Nanobody variants against a Streptomyces ABM domain-containing protein

A lone phenylalanine stands among the alanines, serines and glutamates of a mostly helical site on the target, an ABM domain-containing protein from Streptomyces. The binder is a nanobody that meets this site with its three CDR loops and part of its framework. All structures and effects on binding described here come from a prediction model, not from experiments.

Target sequence: MPTFINKLTVQGDINEFLAAKEAITAFMSSQPGHIGNQTLRSLSEPGVFVEVAHWDDPAAHQAAVSSAEFRSLVAPLAALAKPEPGLFEVVESGARLQEDGTYA

Starting nanobody: ELQLVESGGGLVQAGGSLTVSCAASGRTSSIKVMAWSRQAPGKERELVAGITRDGRTLYADTVKGRFTISRDNAKNTLYLQMNSLKPEDTAMYYCAAIIGGRRLPSDKPIYWGQGTQVTVSG

Modelled complex:
Amino acid sequence: MPTFINKLTVQGDINEFLAAKEAITAFMSSQPGHIGNQTLRSLSEPGVFVEVAHWDDPAAHQAAVSSAEFRSLVAPLAALAKPEPGLFEVVESGARLQEDGTYA
Amino acid sequence: ELQLVESGGGLVQAGGSLTVSCAASGRTSSIKVMAWSRQAPGKERELVAGITRDGRTLYADTVKGRFTISRDNAKNTLYLQMNSLKPEDTAMYYCAAIIGGRRLPSDKPIYWGQGTQVTVSG
Repeated sequence: MPTFINKLTVQGDINEFLAAKEAITAFMSSQPGHIGNQTLRSLSEPGVFVEVAHWDDPAAHQAAVSSAEFRSLVAPLAALAKPEPGLFEVVESGARLQEDGTYA
Repeated sequence: ELQLVESGGGLVQAGGSLTVSCAASGRTSSIKVMAWSRQAPGKERELVAGITRDGRTLYADTVKGRFTISRDNAKNTLYLQMNSLKPEDTAMYYCAAIIGGRRLPSDKPIYWGQGTQVTVSG
């Protein structure tokens, strides 16, 4: 399962950044092959966020980010935050040990 | 179905002000973000301003400090107050509504109005 990860260091207004991010998330949630996302905020650096998004395959992600709509929505974000994006595949998965001795 | 109708465009002199409006009707409860985009002749459509359901706003750098997006939830109406207008602001202004997750097979990710022309002379 391809996983898109983007570290976003906010350099502008954080509330404006969150509005821009919400617009992108809403658009992406309707794209073919989009599975889901989490937007994470650093507990130690309040201006640092990480987007984690899961896709059916790399082509689905490529189609979404190549769209004119995505370009329009991402333009304001580029002025508000420094991105460090990457596309990843899972190499290892772990589970939490439960009280019954099984993994979740 | 969701419908968007813009109004309020016109001819204005540089330095002037203008407010454009967008009336939303239909399935307005499914909208996550409303926005204004603009397209000048020969250019790509660009996002001008957006507003989330909880009232957070965003602006393109080219309009920040001059334009204000707002909405009236009771009237389902989106506004763009444009001040200190420049000839570079001349464009067709489109209202947009971004739907989070498609709820019907016919739903589009973004709904667009037909546009309202703003022309800044001088």

Numbering is sequential along each chain and follows no antibody scheme. Every replacement is made in the nanobody, and each design is built from and compared with the parent sequence, meaning the best one so far.

The first design carries K32R in CDR1, where the lysine rests against target A26. The replacement is predicted to be helpful. Arginine keeps that contact and adds a salt bridge to target E22, which may explain the gain in this particular sequence. K32R is carried forward.

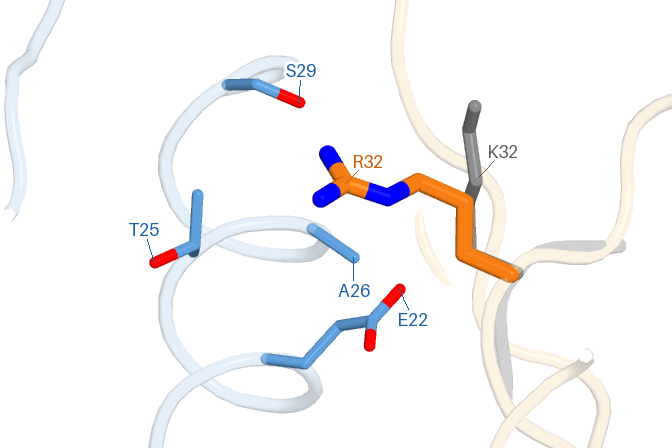
K32R beside target E22, T25, A26 and S29, with the old side chain gray, the new one orange and target residues blue. The close-ups each come from a single predicted structure, whose polar contacts are dashed; some don't hold up in repeat predictions, and the text doesn't count them.

I98Y changes a CDR3 isoleucine that touches target A23, A26, F27 and L73. It is predicted to be very harmful. Tyrosine retains only L73, and binder P109 trades target F27 for S30. The long, polar-tipped ring probably fits this hydrophobic patch poorly and displaces the loop.

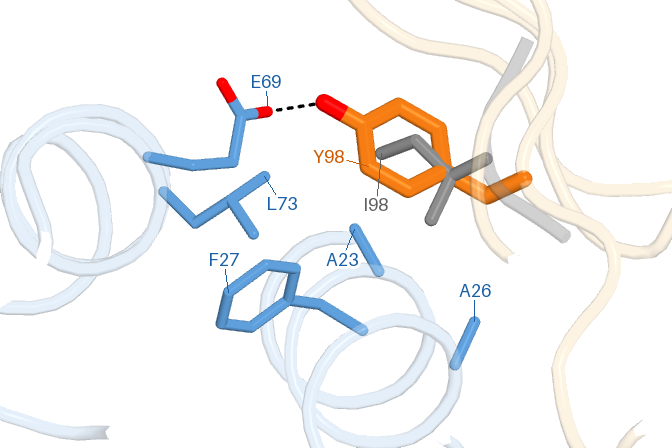
I98Y with target A23, A26, F27, E69 and L73.

In CDR2, Y59P replaces a tyrosine that makes a backbone hydrogen bond to target E16. The change is predicted to be harmless but brings no gain, so the parent sequence stays. Proline, which has no backbone NH, touches E16 without that bond. Binder L47 also loses its hydrogen bond to target S72, and binder L58 its contact with target A19, suggesting some slack in these interactions.

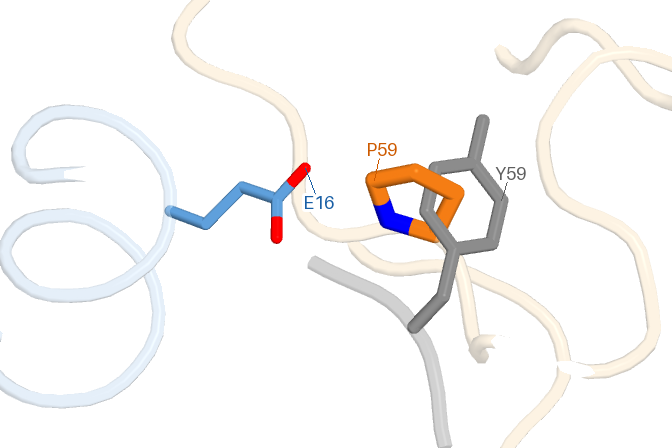
Y59P beside target E16.

G100N/P109H alters two CDR3 residues: a glycine that grazes target A26 and S29, and a proline lying against target F27. Together they are predicted to be severely harmful, and the nanobody can no longer be placed reliably. Losing glycine's flexibility or proline's rigidity could reshape the loop, but their effects cannot be separated here.

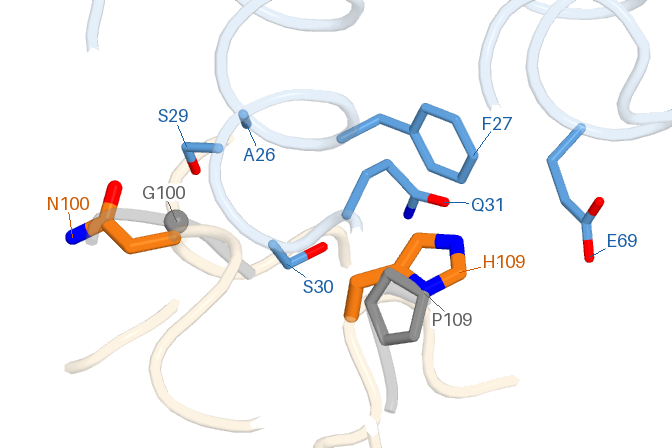
G100N/P109H laid onto the parent sequence's pose, with target A26, F27, S29, S30, Q31 and E69.

R32Y exchanges the arginine that pairs with target E22 and touches A26. This is predicted to be very harmful. No trustworthy pose emerges, so the new contacts are unknown. A rigid, uncharged ring may suit this spot less well than a flexible, positive side chain.

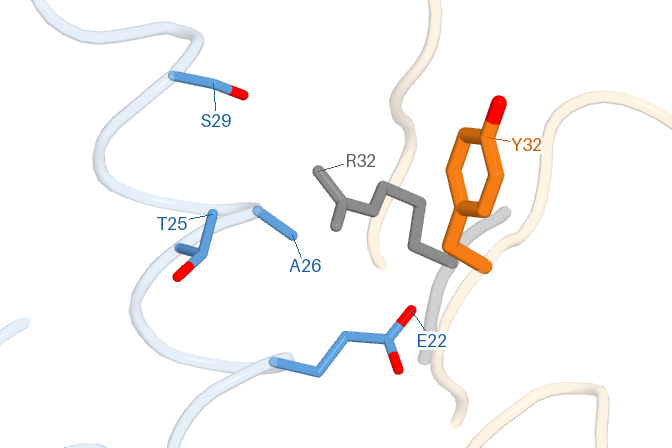
R32Y laid onto the parent sequence's pose, with target E22, T25, A26 and S29.

Next is T52K, at a CDR2 threonine that sits against target A19 and E22. The replacement is predicted to be strongly harmful, and it leaves the binding arrangement uncertain. Although lysine could in principle pair with the glutamate, it probably needs more room than this position offers.

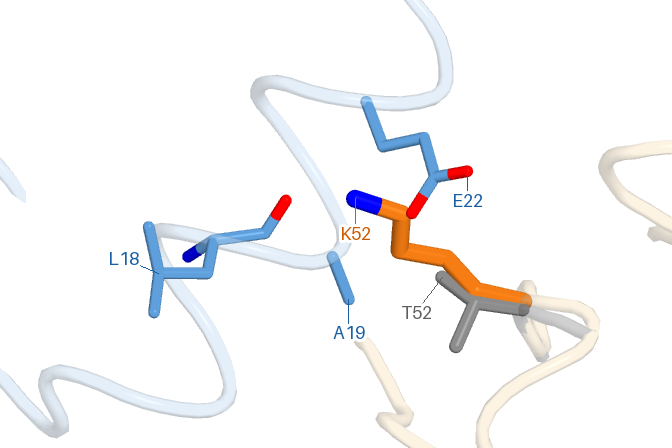
T52K laid onto the parent sequence's pose, with target L18, A19 and E22.

L104G removes a CDR3 side chain that has no consistent contact with the target. It is predicted to be helpful and joins the parent sequence. Glycine makes no lasting contact either, so the contacts do not explain the gain. An effect on loop shape is one possibility.

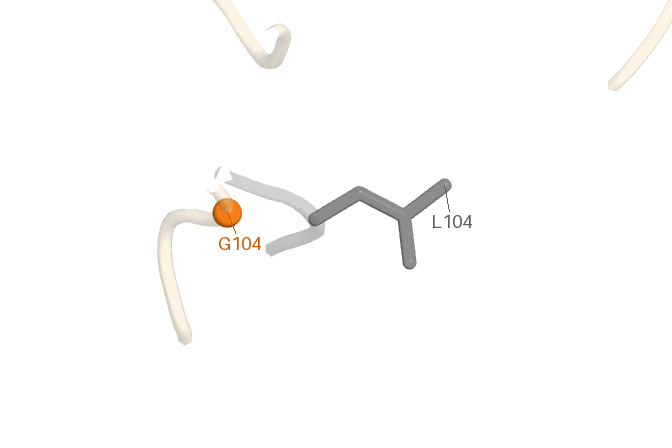
L104G, with no target residue close enough to be drawn.

L58M changes a CDR2 leucine nestled among target E16, A19, A20 and P76. Predicted to be harmless, it leaves the design about level and is not kept. Methionine reaches the same residues, though binder I98 loses target L73. One sizeable hydrophobic side chain seems able to stand in for another here.

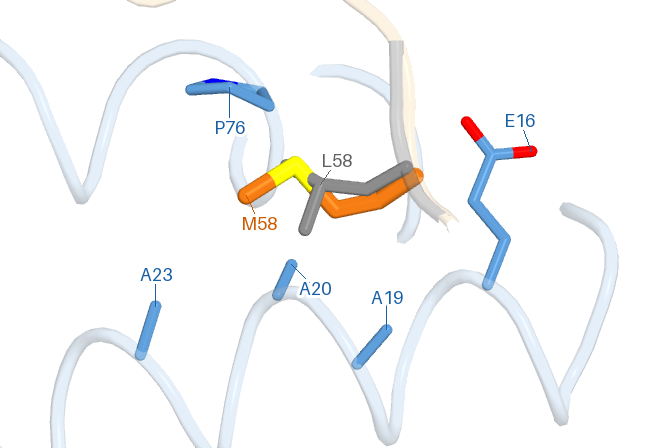
L58M with target E16, A19, A20, A23 and P76.

L58F/I99P replaces that same leucine along with a CDR3 isoleucine that only brushes target A26 and S30. The pair is predicted to be helpful, and both enter the parent sequence. Phenylalanine keeps the leucine's contacts and adds target A23, while proline has no regular partner. Binder R56 loses target L18, and binder I98 loses target A23 and L73. The broad ring may cover the alanine-rich helix better, and proline may stiffen CDR3, but neither can be credited alone.

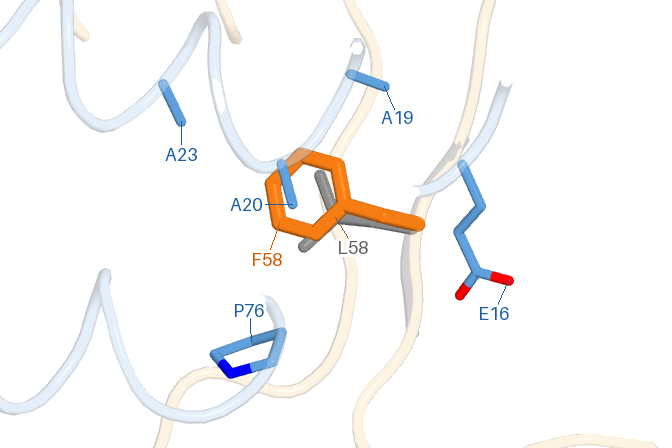
L58F with target E16, A19, A20, A23 and P76.

R32N/Y59M changes the arginine at target E22 and A26, plus the tyrosine hydrogen-bonded to target E16. This design is predicted to be harmful. Asparagine touches A26 but forms no salt bridge, methionine preserves the backbone bond, and binder I98 regains target L73. Since position 59 tolerates even proline, the shorter, neutral residue at 32 is the likelier cause, though it is not tested alone.

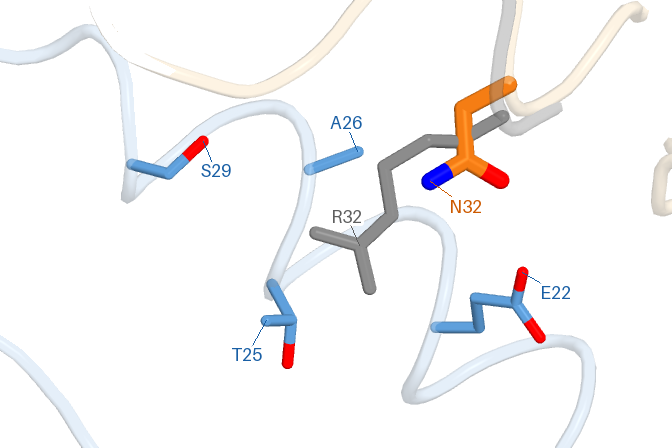
R32N with target E22, T25, A26 and S29.

R32K puts lysine back in place of the arginine that contacts target E22 and A26. In the present parent sequence this is predicted to be harmless, and with nothing gained, arginine stays. Lysine keeps A26 without the salt bridge, and binder L47 loses its contact with target P76. Arginine's earlier advantage thus appears to depend on context, and a long, positive side chain may matter more than the bridge itself.

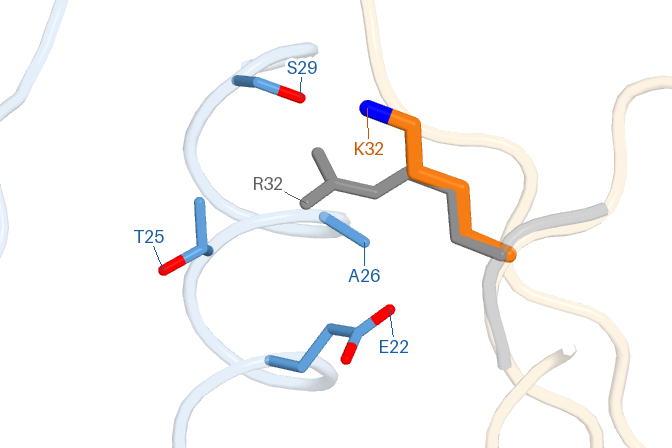
R32K with target E22, T25, A26 and S29.

In T57M/Y59S, the outgoing CDR2 threonine skims target E16 and A19, while the tyrosine makes its backbone bond to E16. The pair is predicted to be harmless, with too little difference to be adopted. Methionine remains at the fringe and serine keeps the bond, as is plausible for an interaction that uses the main chain.

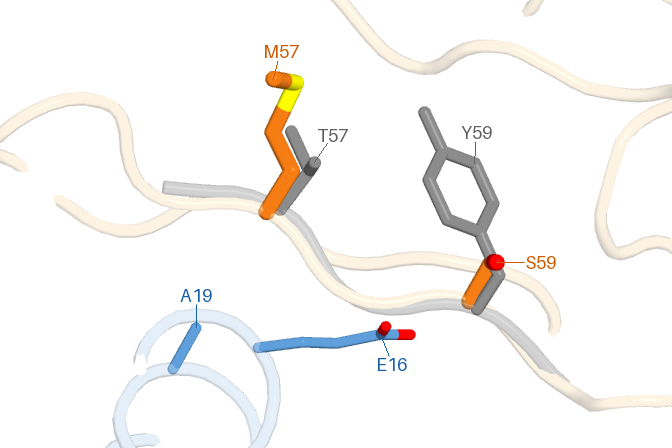
T57M/Y59S with target E16 and A19.

G100Y puts a ring on the CDR3 position that lightly touches target A26 and S29. It is predicted to be harmless but no improvement, so glycine remains. Tyrosine leans on S29, binder R32 adds packing against target E22, and binder L47 loses target P76. This tolerance casts suspicion on P109H in the earlier G100N/P109H design, although asparagine need not behave like tyrosine.

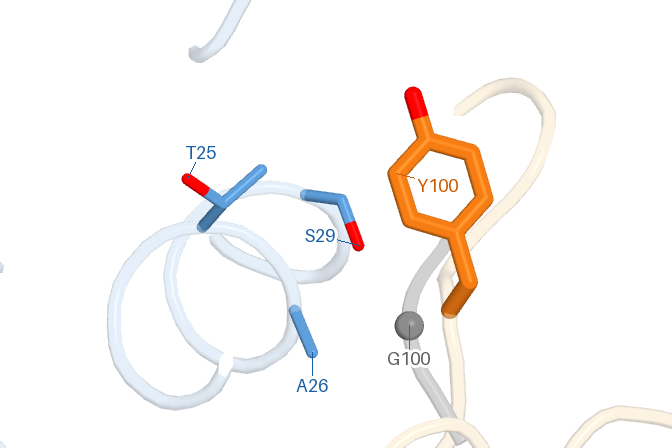
G100Y with target T25, A26 and S29.

F58A replaces the ring that spans target E16, A19, A20, A23 and P76. The effect is predicted to be severely harmful, with no dependable placement of the nanobody. A methyl group probably cannot fill the space that leucine, methionine or phenylalanine occupies opposite the target's small alanines.

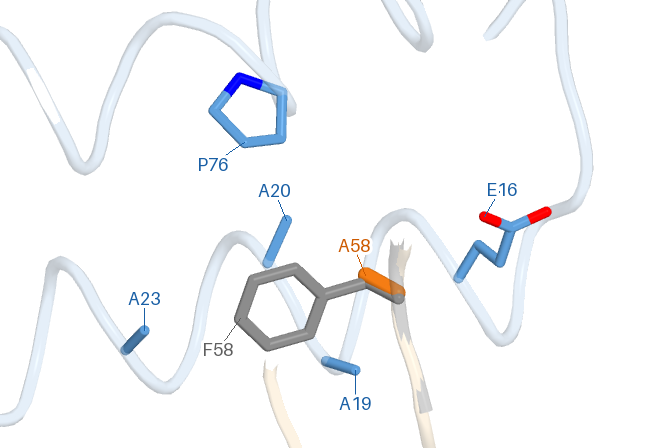
F58A with target E16, A19, A20, A23 and P76.

F58H/G101D changes the same phenylalanine and a CDR3 glycine whose backbone hydrogen-bonds to target S29. The combination is predicted to be very harmful. Histidine keeps the ring's contacts except target A23, while aspartate loses the bond and only grazes target S30. A more polar ring, a disturbed CDR3 backbone or both could be responsible.

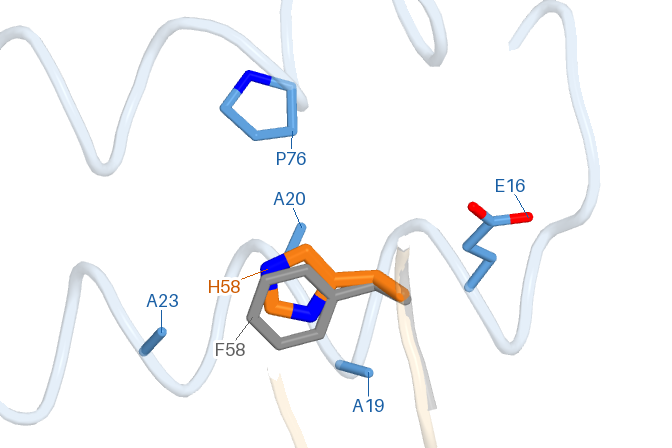
F58H with target E16, A19, A20, A23 and P76.

V33F enlarges a CDR1 valine that lies against target E22 and A23. It is predicted to be strongly harmful. Phenylalanine touches only A23, which binder F58 no longer reaches. Binder L47 loses its hydrogen bond to target S72, although binder I98 regains target L73. The extra bulk likely shifts the neighboring packing.

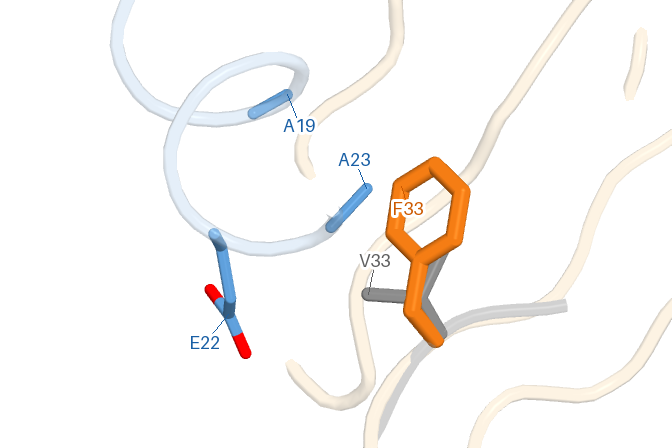
V33F with target A19, E22 and A23.

The best design overall carries K32R/L58F/I99P/L104G and is predicted to be a far better binder than the starting nanobody.

Final sequence: ELQLVESGGGLVQAGGSLTVSCAASGRTSSIRVMAWSRQAPGKERELVAGITRDGRTFYADTVKGRFTISRDNAKNTLYLQMNSLKPEDTAMYYCAAIPGGRRGPSDKPIYWGQGTQVTVSG

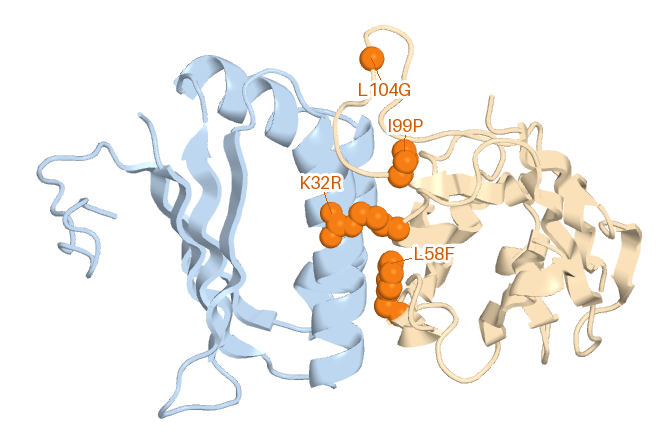
The final complex, with the target pale blue, the binder pale orange and side chains that differ from the start as orange spheres.

Against this target, the predictions favor closely fitted hydrophobic packing with polar contacts around it. Binder position 58 needs a large nonpolar side chain over target A19, A20 and P76, and phenylalanine also reaches A23. Binder I98, P109 and I110 gather around target F27. Position 32 does best with a long, positive side chain, arginine or lysine, near target E22, while compact V33 and T52 lie against the same helix. Backbone hydrogen bonds link binder L47, Y59 and G101 to target S72, E16 and S29, respectively, and binder K64 forms a salt bridge with target E16, though no design varies that lysine.

Binder positions 57, 59 and 100 accept at least some replacements, and glycine is favored over leucine at 104. The predictions argue against bulky replacements at 33, 52 and 98, tyrosine at 32 and alanine at 58. They also suggest caution with asparagine at 32, histidine at 58 or 109 and aspartate at 101, each of which appears only as part of a pair predicted to be harmful.